Student: The target is a D,D-heptose 1,7-bisphosphate phosphatase from Sphingomonadaceae, perhaps one domain of it; this enzyme family helps make the heptose used in bacterial lipopolysaccharide. The binder is a nanobody.
Target sequence: MPKKVAFLDRDGVINVDIGYLHRVEDLAYLPNALAGAARLVDLGYALVVTTNQSGIGRGFYDAAAFETLMHRIGADFARNGAPLLAVYHCPHLPEAGCSCRKPSPGMLLQAAREQDIDLAASVMIGDKMSDLEAARAAGVGRGILIGSQGIEQLGSNETAVPDLVAAADWMEARDGHQIGAMDALKQLRD
Starting nanobody: QVQLQESGGGLVQAGGSLRLSCAVSGITFSYANMYWYRQAPGKQRELVAIIFRFGNTIYADSAKGRFTISRDNTKNTVYLQMDNLKPEDTAVYYCNAEYNSRGYWGQGTQVTVSS

Predicted structure:
């Protein structure tokens, strides 16, 4: 059965964005990131990280440094009931013309193929409109913006929230609202 | 559309100073990370300095202690103050904006440092 997934950006969603975070000793989680991730898992979403990492293409750090940091994040997430299904990254500069850097959908499409993901049943959670643009291009069913960058551009299946717990709240309410509305309509017919 | 317009280049004697400006339009400037690059004849383009949307900065080793990047979000402008200039600083200097994960480039301004 295809999985429903919460696609997570890393910087500005999971961890404090300090610019080119690549060392474990500089890692700081955002408030409610671990708790919110666990809530998404409890709602039936597997977690996939998709992250632009142009620091690699710039030569500020290498893929090994990125993998070491993600191993630590993965361990912390697993310990908190929020195991990561997979991690995808784009190492390219913005002007490289690659297919993987968000807002291009390449990492999302690759994840869907490799992990058997139902994109229409899935959600993208990012702190920039480029995250939601990638999700739209890939056919991901919902988008959540952490913060306010681009809030005026959100569509009907998208929202803005302050953190991952609020993201999980929105997902839970929307799933329950949809079911409750169908039940209410059935009651009225009777 | 997005436009980046550099200014402030020119000819200067070694030991002198220049201030480069880059005016930006077509994006929400306060959400952009701003970069200065330079390219000397026959060399690859190299990073000089970064100022992130949050105001923190990174400098290339060649720029540390001599160059200062700054931004004025009310004027949608990034600056590069270059002090104690050396002939090795002669290059075309480019402004670059990273906004919504996309990159945008200016046309460049020539800086020439005579010995």
Where does the nanobody sit?

Tutor: On a patch built mostly from loops, including target residues Asp17 to Tyr20, Phe60, Arg101 to Pro103 and Gln149, with Asn52 on a strand and Arg58, Ser130 and Glu133 on helices. It is rich in charge, with a few greasy spots. CDR2 covers the Asp17 to Tyr20 loop and Phe60, while CDR3 reaches Arg101, Ser130 and Glu133. Numbering is sequential along each chain. None of these nanobodies has been made or tested: the structures, and every effect on binding, are computer predictions.

Student: Round 1 makes two CDR3 substitutions, Glu98→Ser and Ser101→Gln. What do the old residues do?

Tutor: Glu98 forms a salt bridge with the target's Arg101. Ser101 hydrogen-bonds to the target's Asn52 and Ser130, and its backbone hydrogen-bonds to Arg101. The pair is computed to be strongly unfavorable, so the start remains the current lead. The model finds no trustworthy placement, so new contacts can't be read. Losing the negative charge facing Arg101 may contribute, but the pair doesn't separate the two effects.

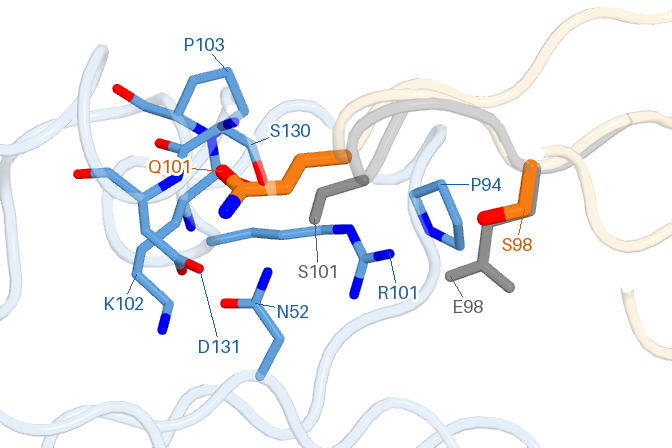
Close-up of Glu98→Ser and Ser101→Gln laid onto the starting pose, old side chains gray, new ones orange and target residues blue, including Asn52, Arg101 and Ser130. Only one of the repeated predictions is pictured each time, with dashes for its possible hydrogen bonds; the description keeps to bonds found in a majority of the models.

Student: Round 2 goes back to the start and combines Tyr35→Ile in CDR1 with Ser101→Thr. Tyr35 must matter to something?

Tutor: It hydrogen-bonds to the target's Tyr20 and packs against Arg58; Ser101 has the contacts already described. Predicted affinity is far lower, and the lead is unchanged. Again no reliable pose emerges. Isoleucine can't replace the hydroxyl of Tyr35, which may be part of the problem, though threonine at 101 could be equally to blame.

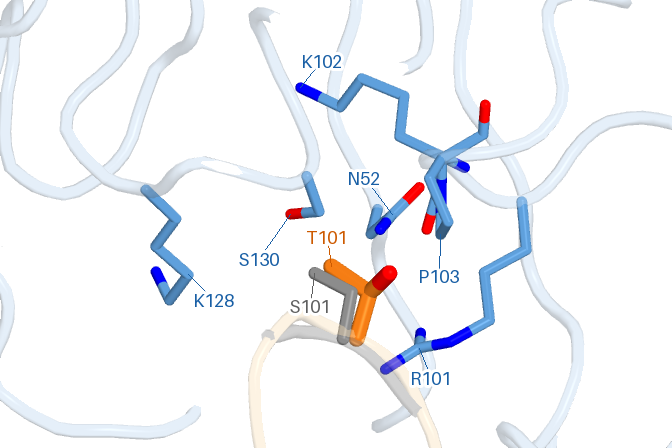
Close-up of Ser101→Thr laid onto the starting pose, with target residues Asn52, Arg101, Lys102, Pro103, Lys128 and Ser130.

Student: Round 3 is a single substitution, Ser101→Lys. Does a long, positive side chain suit the place where serine meets Asn52, Ser130 and Arg101?

Tutor: It is predicted to be very harmful, and the start stays in the lead. The nanobody is no longer placed with confidence. Here the substitution stands alone, so the result belongs to it. A likely reason is that lysine brings positive charge toward the target's Arg101.

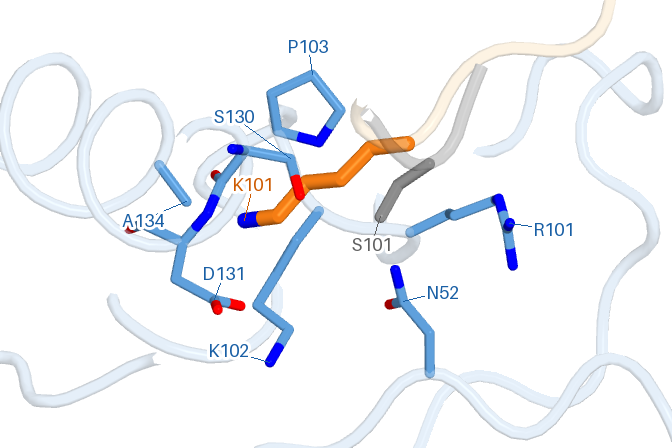
Close-up of Ser101→Lys laid onto the starting pose, with target residues including Asn52, Arg101, Ser130 and Asp131.

Student: Round 4 joins Arg53→Ser in CDR2 to Ser101→Gln. What would be given up at 53?

Tutor: Arg53 makes salt bridges with the target's Asp17 and Asp127, although it also lies near the like-charged Lys128. Ser101 keeps its polar contacts in the lead. Together the substitutions are computed to be highly unfavorable, and neither is kept. No dependable contacts can be listed for the new residues. The lost salt bridges are one possible cause, glutamine at 101 another.

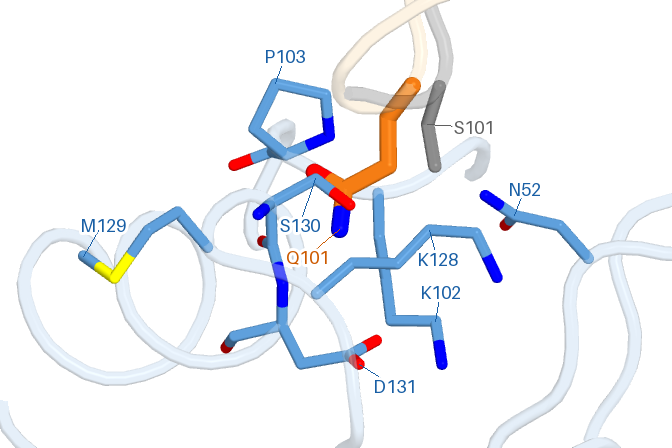
Close-up of Ser101→Gln laid onto the starting pose, with target residues including Asn52, Lys102, Ser130 and Asp131.

Student: Round 5 strips position 101 bare with Ser101→Gly. The backbone is still there to reach Arg101, so is that enough?

Tutor: Apparently not: predicted affinity drops by a large margin, and serine stays. The model can't settle the complex with confidence. Glycine has no side chain to hydrogen-bond with Asn52 and Ser130, which probably accounts for some of the loss.

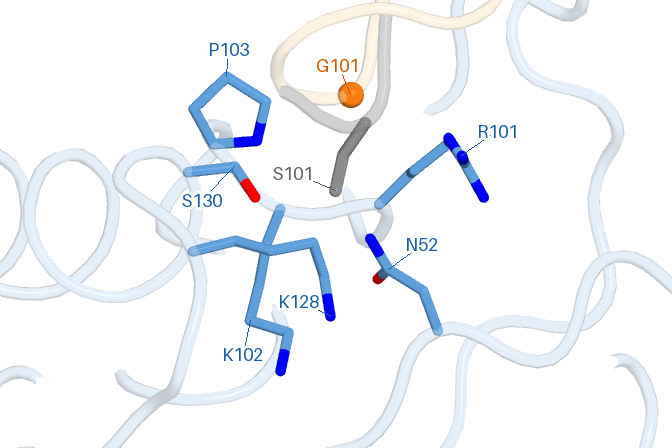
Close-up of Ser101→Gly, with target residues Asn52, Arg101, Lys102, Pro103, Lys128 and Ser130.

Student: Round 6 stays within CDR2: Ile50→Met and Arg53→Asn. Ile50 packs on the target's Phe60, and Arg53 holds Asp17 and Asp127. How does it fare?

Tutor: It is predicted to be severely harmful, so the current lead doesn't change. This time some contacts can be read. Met50 packs on Tyr20 instead of Phe60, Asn53 holds nothing steadily, and Asn56 loses its hydrogen bond to the backbone of Ile18. Glu98 gains a salt bridge with Arg58, which doesn't rescue the design. Asparagine is uncharged and can't replace arginine's salt bridges, but the share of each substitution is unknown.

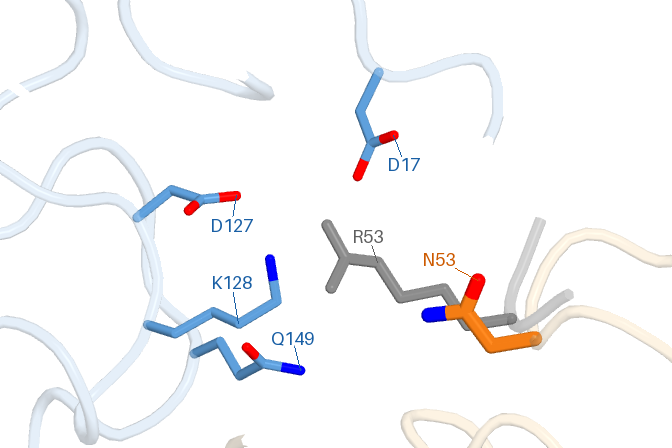
Close-up of Arg53→Asn, with target residues Asp17, Asp127, Lys128 and Gln149.

Student: Round 7 pairs Phe54→Tyr in CDR2 with Ser101→Asn. Phe54 packs on Asp17. Would two modest, more polar changes be tolerated?

Tutor: Predicted affinity is much lower, and both are dropped. The new side chains have no pose worth interpreting. Asparagine is polar like serine but larger, so size at 101 may matter; tyrosine at 54 can't be cleared either.

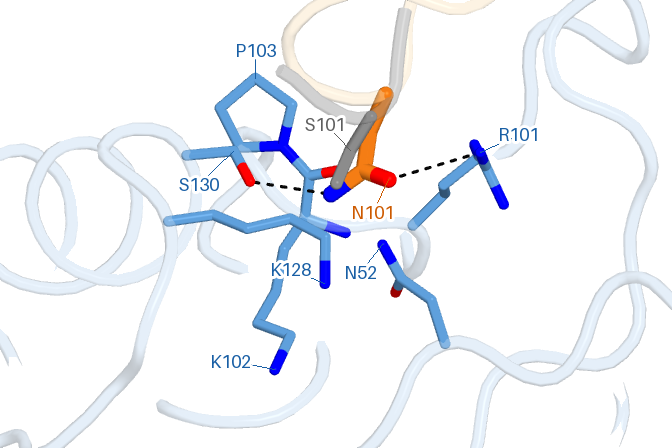
Close-up of Ser101→Asn, with target residues Asn52, Arg101, Lys102, Pro103, Lys128 and Ser130.

Student: Round 8 changes two CDR2 neighbors, Arg53→Ser and Phe54→Asn. That removes the salt bridges to Asp17 and Asp127 as well as the packing on Asp17. What happens?

Tutor: The pair is computed to be favorable, and it becomes the current lead, with Ser53 and Asn54 carried forward. Yet the contacts look poorer: Ser53 has no steady partner, Asn54 only grazes Asp17, and two contacts elsewhere vanish, Asn56 with Ile18 and Trp105 with Glu95. Removing arginine does take a positive charge away from Lys128, but the contacts don't really explain the gain.

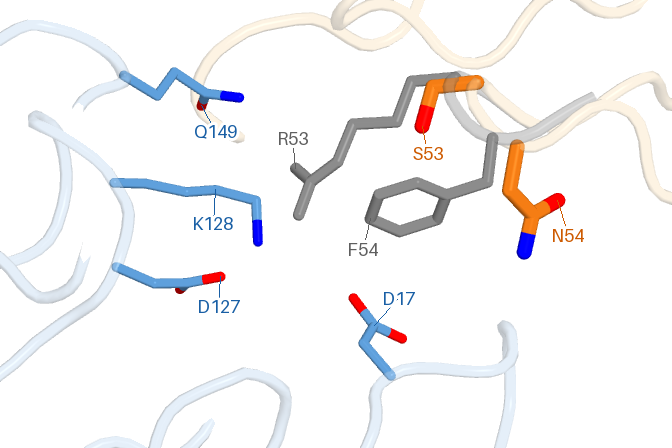
Close-up of Arg53→Ser and Phe54→Asn, with target residues Asp17, Asp127, Lys128 and Gln149.

Student: Round 9 builds on that lead with Ser101→Trp alone. Could a large aromatic add packing near Asn52 and Ser130?

Tutor: It is predicted to be very harmful, so Ser101 remains. The complex can't be modelled with confidence. Tryptophan is far bulkier than serine and poorly matched to such polar neighbors, a plausible reason for the failure.

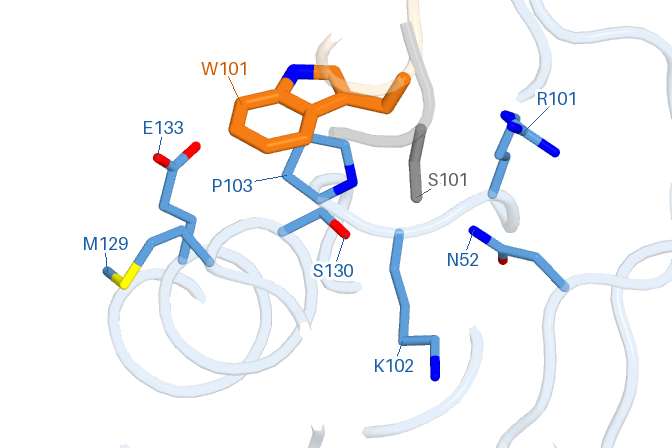
Close-up of Ser101→Trp, with target residues including Asn52, Arg101, Ser130 and Glu133.

Student: Round 10 takes Tyr31→Gln in CDR1 together with Glu98→Thr. Tyr31 packs on the target's Gln149, and Glu98 pairs with Arg101. Which way does it go?

Tutor: Sharply down in predicted affinity, leaving the lead as it was. No believable interface comes out. The pair loses an aromatic ring at 31 and a negative charge at 98; either loss could hurt, and the round can't say which does.

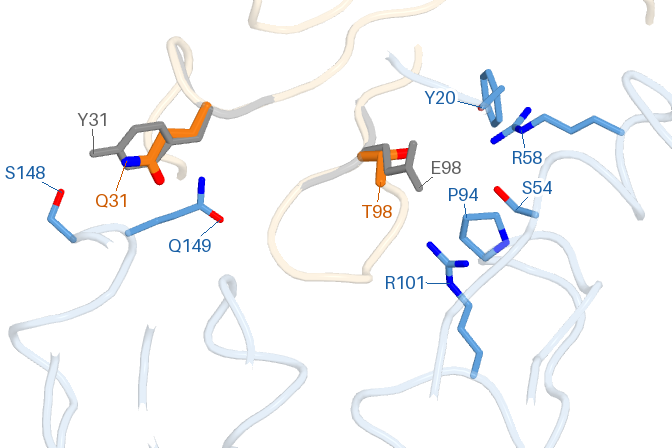
Close-up of Glu98→Thr and Tyr31→Gln laid onto the current lead's pose, with target residues including Arg58, Arg101 and Gln149.

Student: Round 11 tests Glu98→Trp by itself. Can an aromatic ring stand in for the acid beside Arg101?

Tutor: The substitution is computed to be deeply unfavorable, and Glu98 stays. Its new surroundings are too uncertain to describe. With nothing else altered, the result points to position 98 itself: tryptophan carries no negative charge to pair with Arg101.

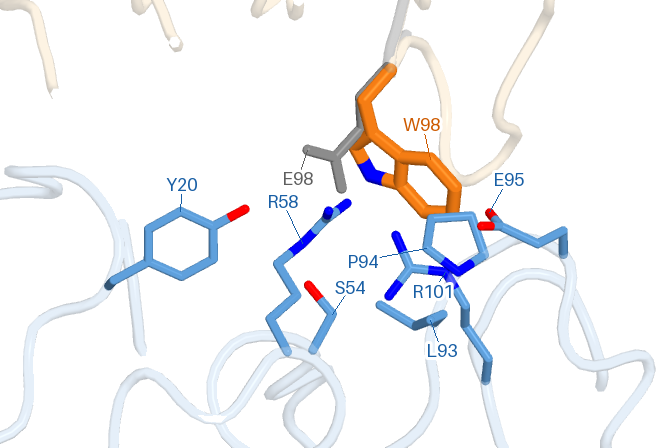
Close-up of Glu98→Trp laid onto the current lead's pose, with target residues including Tyr20, Arg58, Glu95 and Arg101.

Student: Round 12 combines Tyr31→Phe with Ser101→Asp. One removes a hydroxyl above Gln149, and the other puts an acid near both Arg101 and Asp131. Is that a good trade?

Tutor: Predicted affinity is higher, so Phe31 and Asp101 join the current lead. Phe31 still packs on Gln149. Asp101 keeps every contact serine had, packs on Ser130 and adds a salt bridge with Arg101, despite the like charge of Asp131 nearby. Trp105 also gains a hydrogen bond to Glu95. The new salt bridge is a likely source of the gain, though the pair doesn't prove it.

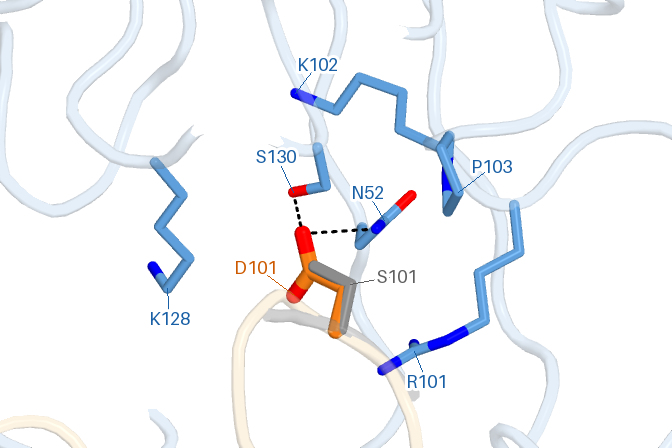
Close-up of Ser101→Asp, with target residues Asn52, Arg101, Lys102, Pro103, Lys128 and Ser130.

Student: Round 13 puts two tyrosines side by side in CDR3, Asn100→Tyr and Asp101→Tyr. What is Asn100 doing?

Tutor: Its side chain hydrogen-bonds to the backbone of Met129 and Ser130 and to Glu133, and it packs on the first two. Asp101 has the contacts just described. The double substitution is predicted to be extremely harmful, and both old residues stay. The model offers no secure pose. Two bulky rings replace two compact polar side chains, which may be too much here, but the blame can't be divided.

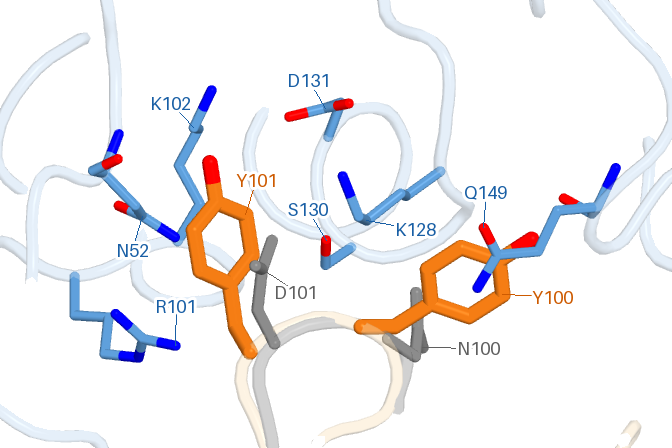
Close-up of Asp101→Tyr and Asn100→Tyr laid onto the current lead's pose, with target residues including Asn52, Arg101, Ser130 and Asp131.

Student: Round 14 makes Phe52→Tyr in CDR2 and Glu98→Tyr in CDR3. Phe52 packs on Gly19 and Tyr20, so tyrosine looks like a close match there. Does it work?

Tutor: The combination is computed to be markedly unfavorable, and the lead holds. Nothing firm can be said about new contacts. Glu98 again loses the charge that pairs with Arg101, a likely contributor; the effect of tyrosine at 52 stays unclear.

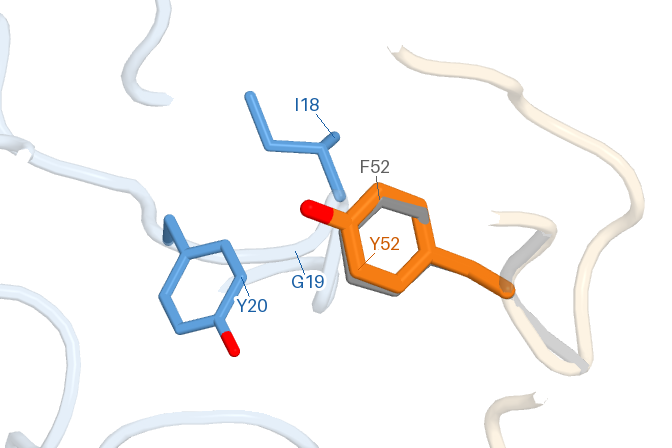
Close-up of Phe52→Tyr laid onto the current lead's pose, with target residues Ile18, Gly19 and Tyr20.

Student: Round 15 tries Phe52→Leu alone, exchanging the ring on Gly19 and Tyr20 for a smaller greasy side chain. Helpful or harmful?

Tutor: It is predicted to be helpful, and Leu52 enters the current lead. Leu52 itself touches Ile18, Gly19 and Tyr20 only lightly. Elsewhere, Tyr35 gains a hydrogen bond to Arg58, and Ile58 now packs on Phe60. The smaller side chain may let its neighbors settle better.

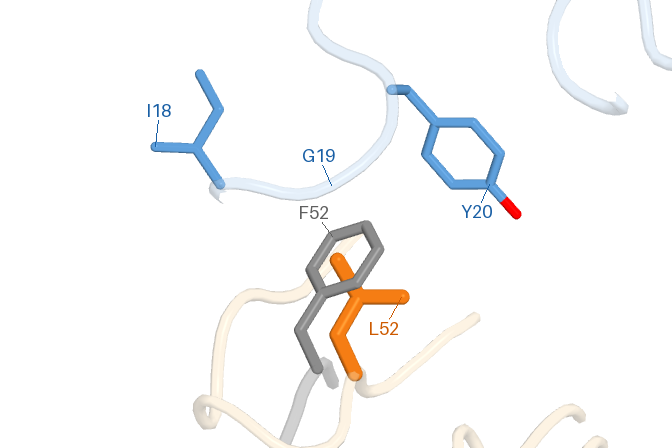
Close-up of Phe52→Leu, with target residues Ile18, Gly19 and Tyr20.

Student: Round 16 pairs Asn56→Tyr in CDR2 with Glu98→Phe. In the lead, Asn56's side chain hydrogen-bonds to the backbone of Ile18, and Glu98 pairs with Arg101. And the result?

Tutor: Predicted affinity is far lower, so neither is adopted. No interface can be trusted. Phenylalanine, like the other replacements tried at 98, has no negative charge for Arg101; whether tyrosine at 56 also hurts can't be told.

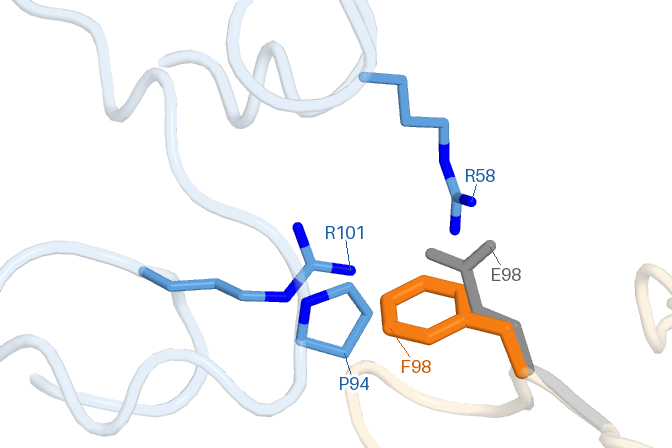
Close-up of Glu98→Phe laid onto the current lead's pose, with target residues Arg58, Pro94 and Arg101.

Student: Round 17 brings Tyr35→Phe and Arg102→Tyr. Tyr35 hydrogen-bonds to Tyr20 and Arg58 and packs on Arg58; Arg102 packs on Pro103 and forms a salt bridge with Glu133. Do these swaps cost anything?

Tutor: Together they are predicted to be harmless, with affinity about the same, so the lead is kept. Phe35 still packs on Arg58 but loses the hydrogen bonds. Tyr102 still packs on Pro103 and exchanges the salt bridge for a hydrogen bond to Glu133. The retained packing may explain the tolerance, though a small gain and a small loss could also cancel.

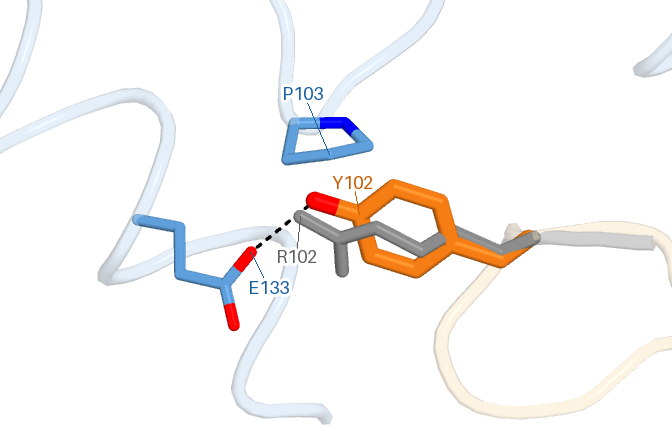
Close-up of Arg102→Tyr, with target residues Pro103 and Glu133.

Student: Which design finishes best?

Tutor: The lead from round 15, which carries Phe31, Leu52, Ser53, Asn54 and Asp101. Its predicted affinity is far higher than the start's, and its modelled interface is confident.
Final nanobody: QVQLQESGGGLVQAGGSLRLSCAVSGITFSFANMYWYRQAPGKQRELVAIILSNGNTIYADSAKGRFTISRDNTKNTVYLQMDNLKPEDTAVYYCNAEYNDRGYWGQGTQVTVSS

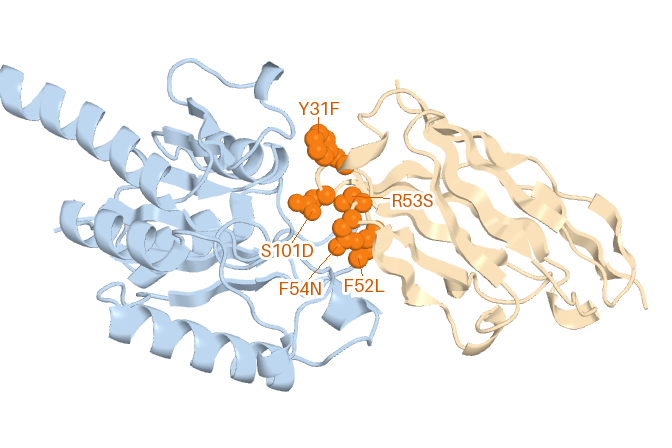
The whole final complex, target in pale blue and nanobody in pale orange, with the side chains that differ from the start as orange spheres.

Student: So what does this target want from a binder?

Tutor: The predictions favor an acidic, polar CDR3. Position 98 should keep glutamate for Arg101: all five replacements come out far worse, and tryptophan does so alone. Position 101 wants a small polar or acidic side chain. Aspartate appears in a better design, while lysine, glycine and tryptophan each fail alone; glutamine, threonine, asparagine and tyrosine fail only in pairs, so their case is less certain. Asn100 is worth keeping for its contacts with Met129, Ser130 and Glu133, though it is tested only alongside 101.

Student: And the other two loops?

Tutor: In CDR2, leucine is favored over phenylalanine at 52. Arg53 and Phe54 are dispensable when replaced together by serine and asparagine, so a visible salt bridge isn't always worth protecting. Ile50 on Phe60 and Asn56 on Ile18 look sensible to keep, but their replacements are never tried alone. In CDR1, an aromatic at 31 suits Gln149, and one at 35 suits Arg58. Position 102 can apparently be arginine or tyrosine, packing on Pro103 and reaching Glu133. Above all, avoid removing the acid at 98, and avoid positive charge, great bulk or a missing side chain at 101.